Binding a Rieske domain, one design at a time

An isoleucine on a strand of the target lies where two helices of a 65-residue minibinder meet its surface. The target is a Rieske 2Fe-2S domain-containing protein from Xanthobacter autotrophicus. Every structure here is predicted, and every effect on binding is computed from those structures rather than measured.

Target sequence: MFTRVCKAETVPEGGMRLVIADSHLIVLAWPDNAEEMKAFQGVCPHSNTPLNEAEFDGTIITCPLHYWTWDLNSGDPVEPQECPLAQYPVKVEDGIVYIDTEGVTPLFAAP

Starting binder: GSDKDKYEEILKEAEKMLKEKYGGSPDYEELKKNARKVIKNLAPYFKKENVGDWLDKIFKVLAEQ

Structure prediction before any mutation:
Amino acid sequence: MFTRVCKAETVPEGGMRLVIADSHLIVLAWPDNAEEMKAFQGVCPHSNTPLNEAEFDGTIITCPLHYWTWDLNSGDPVEPQECPLAQYPVKVEDGIVYIDTEGVTPLFAAP
Amino acid sequence: GSDKDKYEEILKEAEKMLKEKYGGSPDYEELKKNARKVIKNLAPYFKKENVGDWLDKIFKVLAEQ
Repeated sequence: MFTRVCKAETVPEGGMRLVIADSHLIVLAWPDNAEEMKAFQGVCPHSNTPLNEAEFDGTIITCPLHYWTWDLNSGDPVEPQECPLAQYPVKVEDGIVYIDTEGVTPLFAAP
Repeated sequence: GSDKDKYEEILKEAEKMLKEKYGGSPDYEELKKNARKVIKNLAPYFKKENVGDWLDKIFKVLAEQ
């Protein structure tokens, strides 16, 4: 079920912000040249830390603890990392962002 | 200890820290309710000693939303 999250204007173009939907912590991003917003798990699958202080350059998000990186167009890890960020369906209607958390489980790397 | 007792201990510590840091906030009870749900969802993945750092990060997200 899609849950209202925030106004689309609060997400920086070429940037990201953290949001919470239905008790899931989520990175909501607008990557450079993307036609639509993307939403991924907001917790690093390696360090288990929230990604509040991650760097995002418009394409690649970097966790500050061990510098694991992901492409936020797809959620794919950048080599040599292998664990992706789980992706959430997102839609924008009338300037409002909605996210569907049903059936999405955050991913974590093996210890 | 049971798994329920472990989660309850983490949640109790999280509530104590939330009150200590944010108890003066005008929206405290609503923020507490939401933070408790997020922490409960994440509790299998962190230890009690990490709760303070996680709580600060989660609360900031909730307060800005």

At the start, the binder's second helix brings V38 against target I20 and S23, N41 to the backbone of target S23, and Y45 against target N48 and F108. On its third helix, W54 and K57 meet the loop around target P50, while V61, L62 and the terminal Q65 gather around target I20. Each design modifies the best design so far. Mutations are always in the binder, and the target's residues are marked as such.

1. Is L42N likely to reinforce the interaction with the target? Result: No, it is likely left as is. On the second helix, L42 only grazes target V43, and asparagine lightly brushes target V43, N48, P106 and F108. Neither side chain is closely engaged, which may explain why a polar residue can replace a hydrophobic one. The starting design stays.

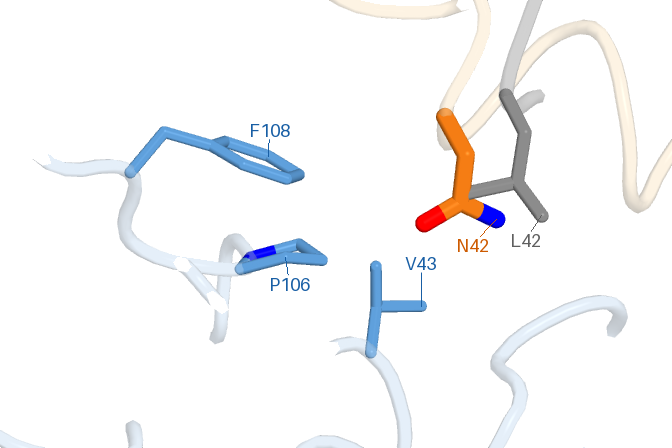
L42N beside target V43, P106 and F108, with the old side chain in gray, the new one in orange and target residues in blue. These views use one predicted model apiece and draw its polar contacts as dashes; the text follows the consensus of the predictions, so the two can differ.

2. With Q65R, would the binder be expected to hold the target more firmly? Result: No, about as firmly as before. Q65 rests on target V19 and I20 and hydrogen bonds to the I20 backbone. Arginine gives this up for a bond from its own backbone to target R17, while binder K47 and I58 pick up contacts elsewhere. The exchanges seem to balance, and Q65 stays.

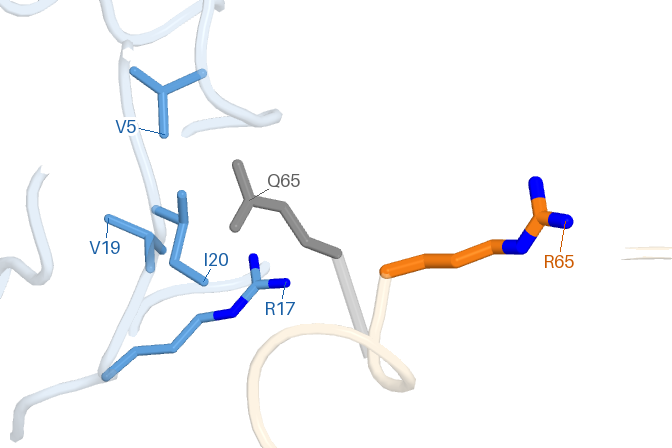
Q65R with target V5, R17, V19 and I20.

3. Does the variant with N41Q, K57R and Q65S lose or gain predicted affinity? Result: Neither gain nor loss. Q41 shifts its hydrogen bonding from target S23 to H24. R57 keeps the lysine's contacts and adds a salt bridge to target E53, but the short S65 hardly reaches the strand. Gains and losses may cancel, and none of these mutations is carried forward.

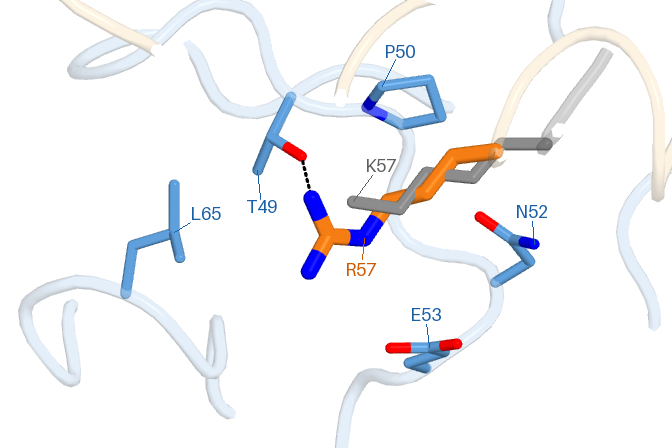
K57R with target T49, P50, N52 and E53.

4. Going by the prediction, would you keep N41W or drop it? Result: Either way; modelled binding doesn't shift. Tryptophan trades the hydrogen bond to the target S23 backbone for packing against target S23, H24 and P106. The position evidently has room for a large ring, and the added surface may just repay the lost bond. N41 remains.

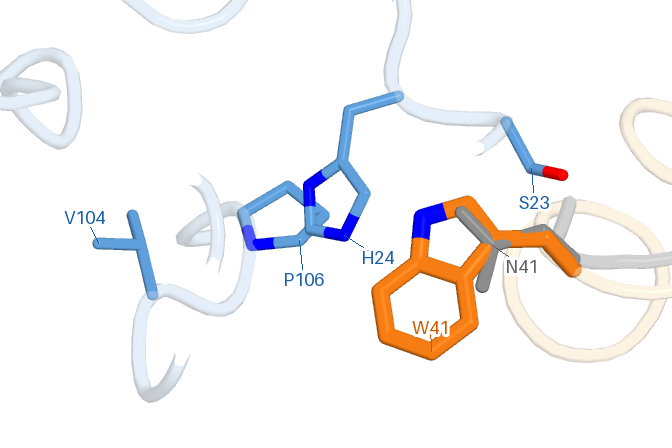
N41W with target S23, H24, V104 and P106.

5. Are W54Q and V61M together likely to reinforce the interaction? Result: No, it is likely undermined. Both lie on the third helix, where W54 covers target V43, N48, T49 and P50, and V61 fits against target L18, V19, I20 and L25. The variant cannot be placed reliably, so its contacts are unknown. Losing the aromatic ring or crowding the valine's site could be responsible, and both mutations are discarded.

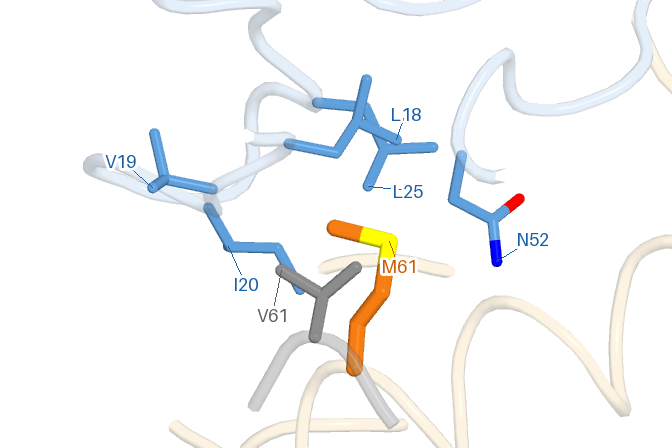
V61M with target L18, V19, I20 and L25.

6. Would K32Y give the binder a firmer predicted hold? Result: Yes, a firmer one. Neither lysine nor tyrosine at this second-helix position makes steady contact with the target. Farther away, binder Q65 gains a hydrogen bond to the backbone of target V5. Any effect is presumably indirect, since the contacts at position 32 do not explain it. This becomes the best design so far.

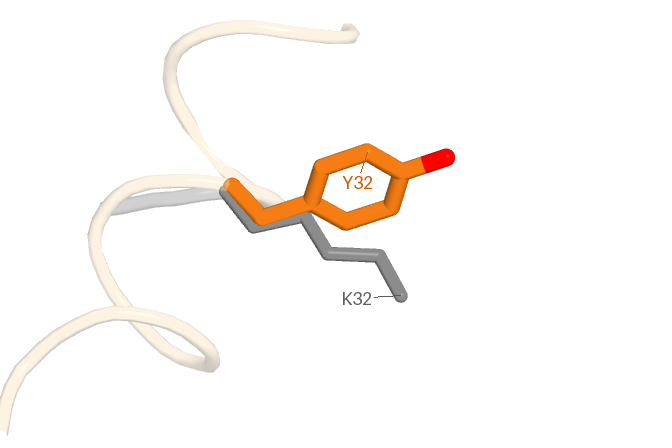
K32Y, with no target residue near enough to draw.

7. Does the W54Y and K57A variant lose or gain predicted affinity? Result: It loses affinity. In the current model W54 rests on target P50; tyrosine also reaches target V43 and N48, bonding to the N48 backbone. A57 still touches target P50 and N52 but lacks the backbone bond to N52, and binder V61 loses target L25. Smaller side chains may fill this region less well, despite the tyrosine's new partners. Neither mutation is kept.

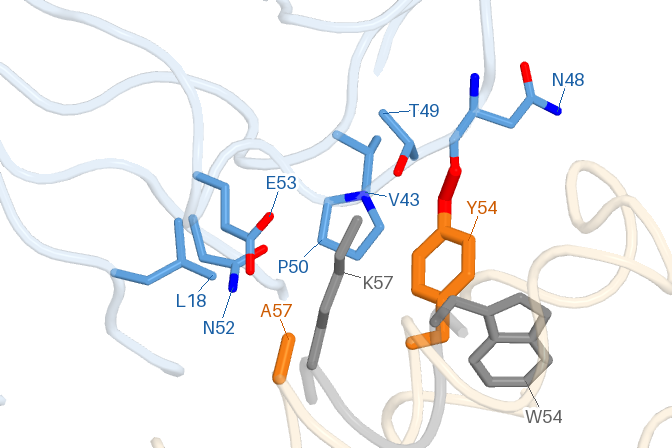
W54Y and K57A with target V43, N48, T49, P50 and N52.

8. Would you keep or drop N41R with K57V? Result: Keep the pair; predicted binding improves. R41 retains the bond to the target S23 backbone, adds hydrogen bonds to the S23 and H24 side chains, and lies against H24. V57 preserves packing on target P50 and N52, without the backbone bond. Arginine's reach and multiple donors plausibly suit the polar site, as valine suits the proline, but their shares cannot be separated. Both join the best design so far.

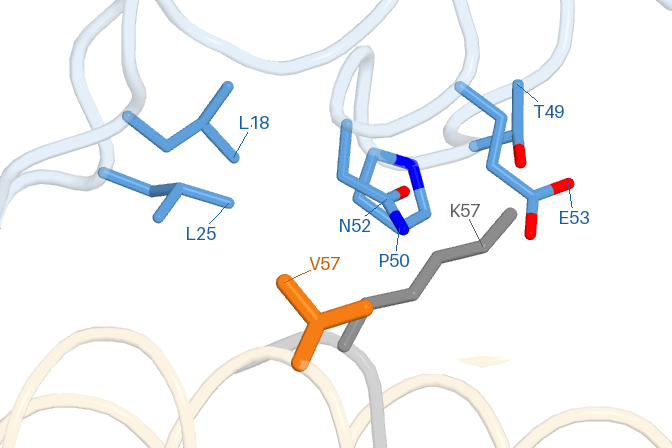
K57V with target T49, P50, N52 and E53.

9. Are R41S and V61D likely to reinforce the interaction? Result: No, it is likely undermined severely. Serine keeps a hydrogen bond to target S23 but loses H24. Aspartate bonds to the target I20 backbone, yet gives up target L18 and brings a charge to a hydrophobic patch. Binder L62 also loses target I20. Either mutation could be costly, and both are dropped.

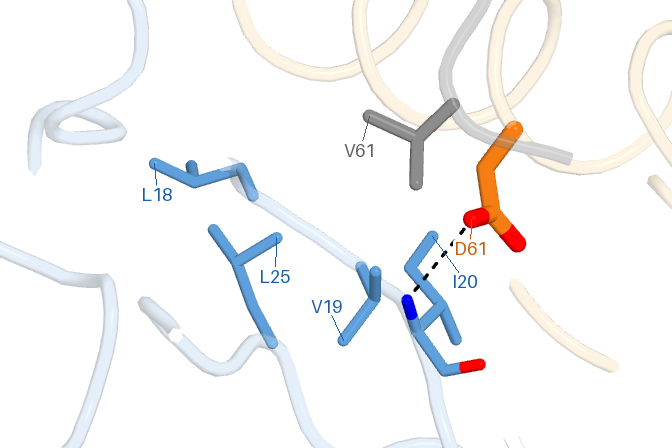
V61D with target L18, V19, I20 and L25.

10. With L62D, would the binder be expected to hold on more firmly? Result: No, far less firmly. Near the end of the third helix, L62 packs against target I20, which aspartate scarcely reaches. A new bond from binder R41 to the target D22 backbone does not compensate. This lone mutation suggests that the isoleucine needs hydrophobic cover, and L62 stays.

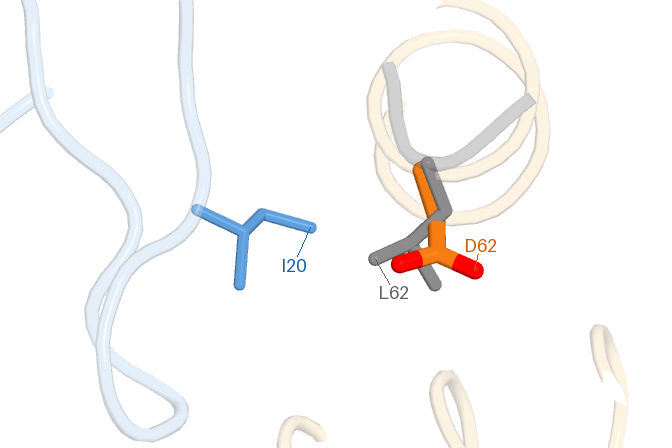
L62D beside target I20.

11. Does Q65E lose or gain predicted affinity? Result: It loses affinity. Q65 now hydrogen bonds to the backbones of target V5 and I20 and packs against V5 and V19. Glutamate only skims I20. It has a similar shape but cannot donate hydrogen bonds from its side chain. Since arginine and serine were tolerated before the V5 bond appeared, the cost may come from losing that bond or from the negative charge. Q65 is retained.

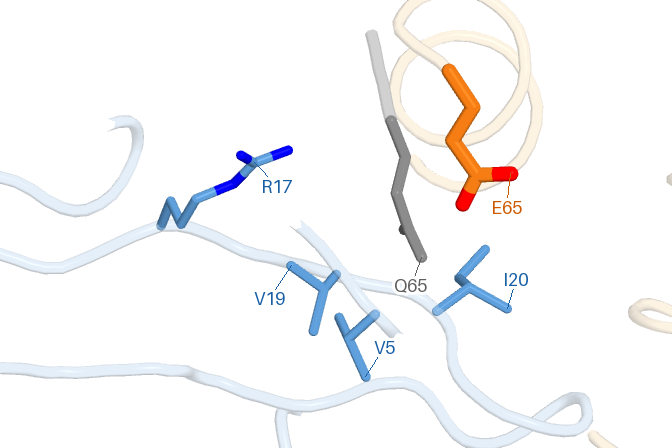
Q65E with target V5, R17, V19 and I20.

12. Would you keep or drop the combination of I58E, E64A and Q65E? Result: Drop it; predicted binding suffers badly. Beforehand, I58 and E64 on the third helix only brush target I20 and R17, respectively. Afterwards, no dependable arrangement of the complex emerges. The loss exceeds that of Q65E alone, so the other mutations probably contribute, perhaps through the charge at 58 near the isoleucine.

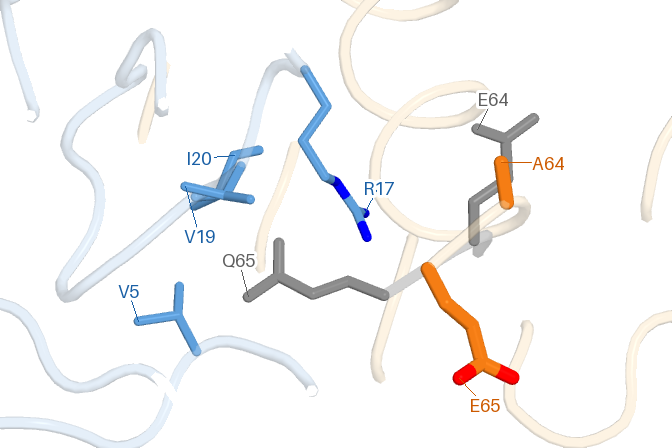
Q65E and E64A with target V5, R17, V19 and I20.

13. Is Y45W likely to reinforce the interaction? Result: No, it is likely undermined, and by a wide margin. From the second helix, Y45 lies against both target N48 and F108, whereas tryptophan keeps only F108. The bulkier ring may fit poorly between these loops, so aromatic character alone seems insufficient. Y45 stays.

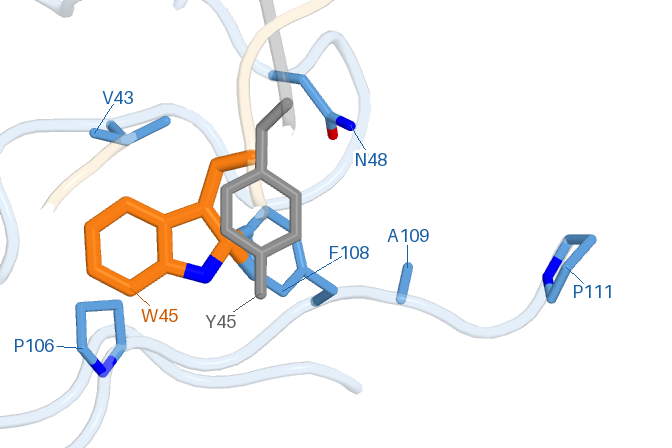
Y45W with target N48, F108, A109 and P111.

14. With K6R, D27R and E64A, would the binder be expected to hold on more firmly? Result: Yes, more firmly. Position 6 on the first helix and position 27 on the second have no lasting target contact before or after, and A64 grazes target R17 just as glutamate does. Binder V61 regains target L25. A more positive overall charge or a subtle change in the helices might help, but the contacts single out no mutation. All three enter the best design so far.

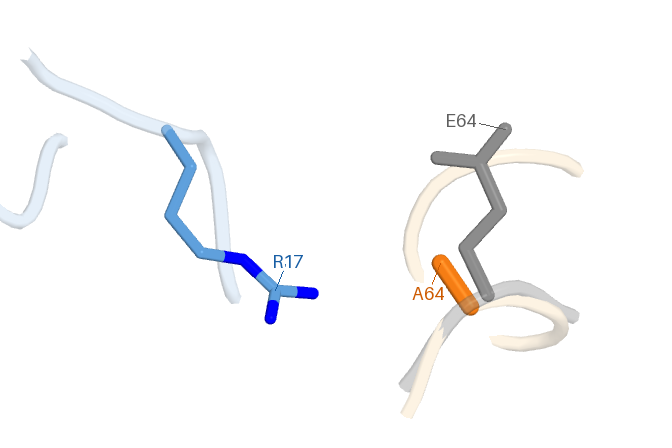
E64A beside target R17.

15. Does N50M lose or gain predicted affinity? Result: It loses affinity. Neither side chain at this third-helix position steadily touches the target. Elsewhere, binder R41 loses its bond to the target S23 side chain, and binder Y45 swaps packing on target N48 for a backbone bond. These shifts hint at an indirect effect without establishing a cause. The binder keeps N50.

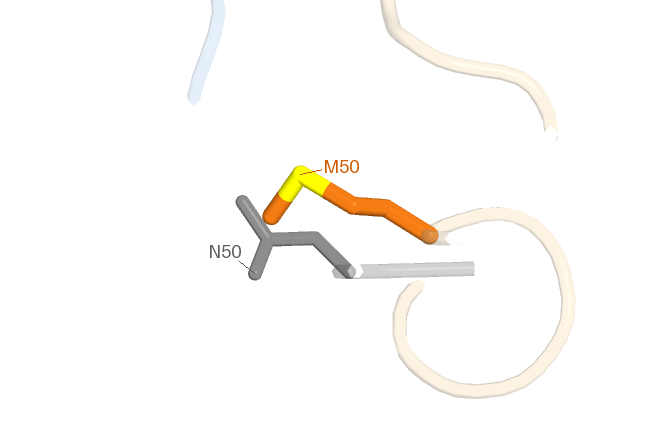
N50M, with no target residue within drawing range.

16. Would you keep or drop D3K, D53K and W54M together? Result: Drop them; predicted binding suffers greatly. Position 3 on the first helix and position 53 on the third stay clear of the target. W54 spans target L25, V43, T49 and P50, while methionine reaches only P50, and binder L42 and V61 also lose contacts. Removal of the broad ring is the likeliest cause, though it is not tested alone.

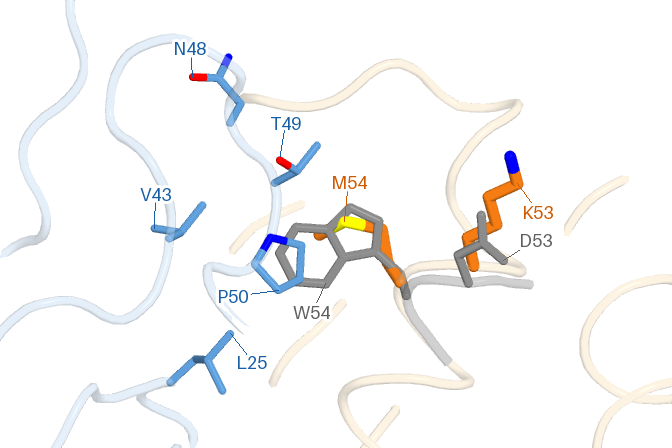
W54M and D53K with target L25, V43, T49 and P50.

17. Are V38L, R41Q and V61R likely to reinforce the interaction? Result: No, it is likely undermined heavily. The mutations alter the packing of V38 on target I20 and S23, the bonds from R41 to target S23 and H24, and the seat of V61 on the hydrophobic strands. The new complex is too uncertain to read. A long, charged arginine at 61 is a reasonable suspect, but the other two may contribute. None is kept.

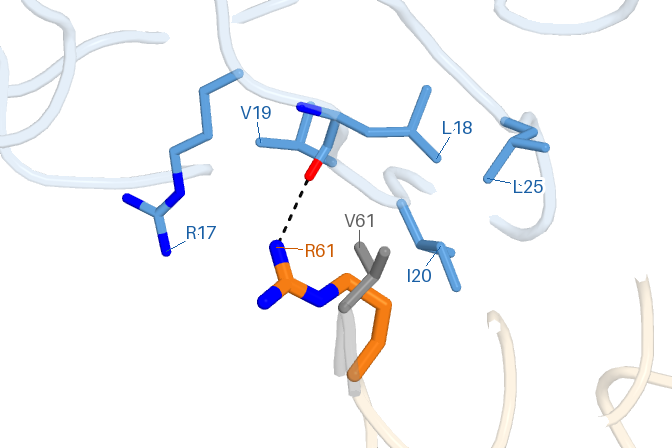
V61R with target R17, L18, V19, I20 and L25.

18. With D53K alone, would the binder be expected to hold on more firmly? Result: No, about as firmly as before. Binder D53 has no steady contact, while lysine hydrogen bonds to target T49 and lies against P50. These additions bring no evident benefit, so D53 stays. The outcome also suggests that D53K by itself does not account for the loss in design 16.

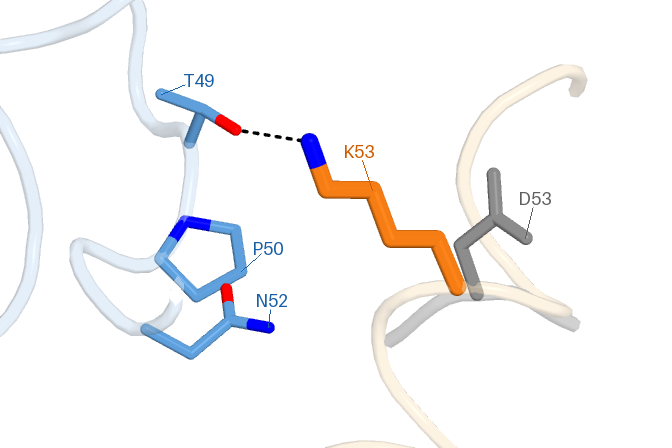
D53K with target T49, P50 and N52.

The best design overall is design 14, which carries K6R, D27R, K32Y, N41R, K57V and E64A. Its predicted binding is far better than that of the starting design, and its interface is modelled with confidence.

Final binder: GSDKDRYEEILKEAEKMLKEKYGGSPRYEELYKNARKVIKRLAPYFKKENVGDWLDVIFKVLAAQ

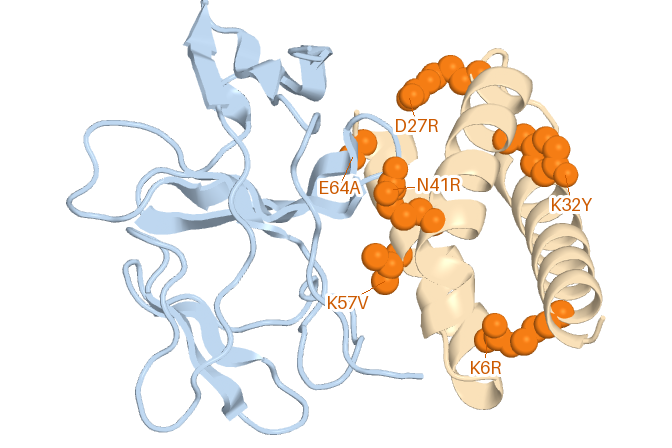
The final complex, with the target in pale blue, the binder in pale orange and side chains that differ from the start as orange spheres.

The predictions favor hydrophobic cover around target I20, supplied by binder V38, V61 and L62, with V61 extending to target L18, V19 and L25. They favor tryptophan at binder position 54, spanning target L25, V43, T49 and P50, and tyrosine at 45, against target N48, F108 and P111. Arginine at 41, bonding to target S23 and H24, is favored together with valine at 57 on target P50 and N52. Glutamine at 65 suits the backbone of target V5 and I20.

The clearest things to avoid are aspartate at 62, glutamate at 65, tryptophan at 45 and methionine at 50, each of which lowers predicted binding on its own. Evidence from combined mutations also argues against charge at 58 or 61 and against shrinking W54. Positions 42 and 53 appear more forgiving, and an added hydrogen bond or salt bridge does not necessarily improve the prediction.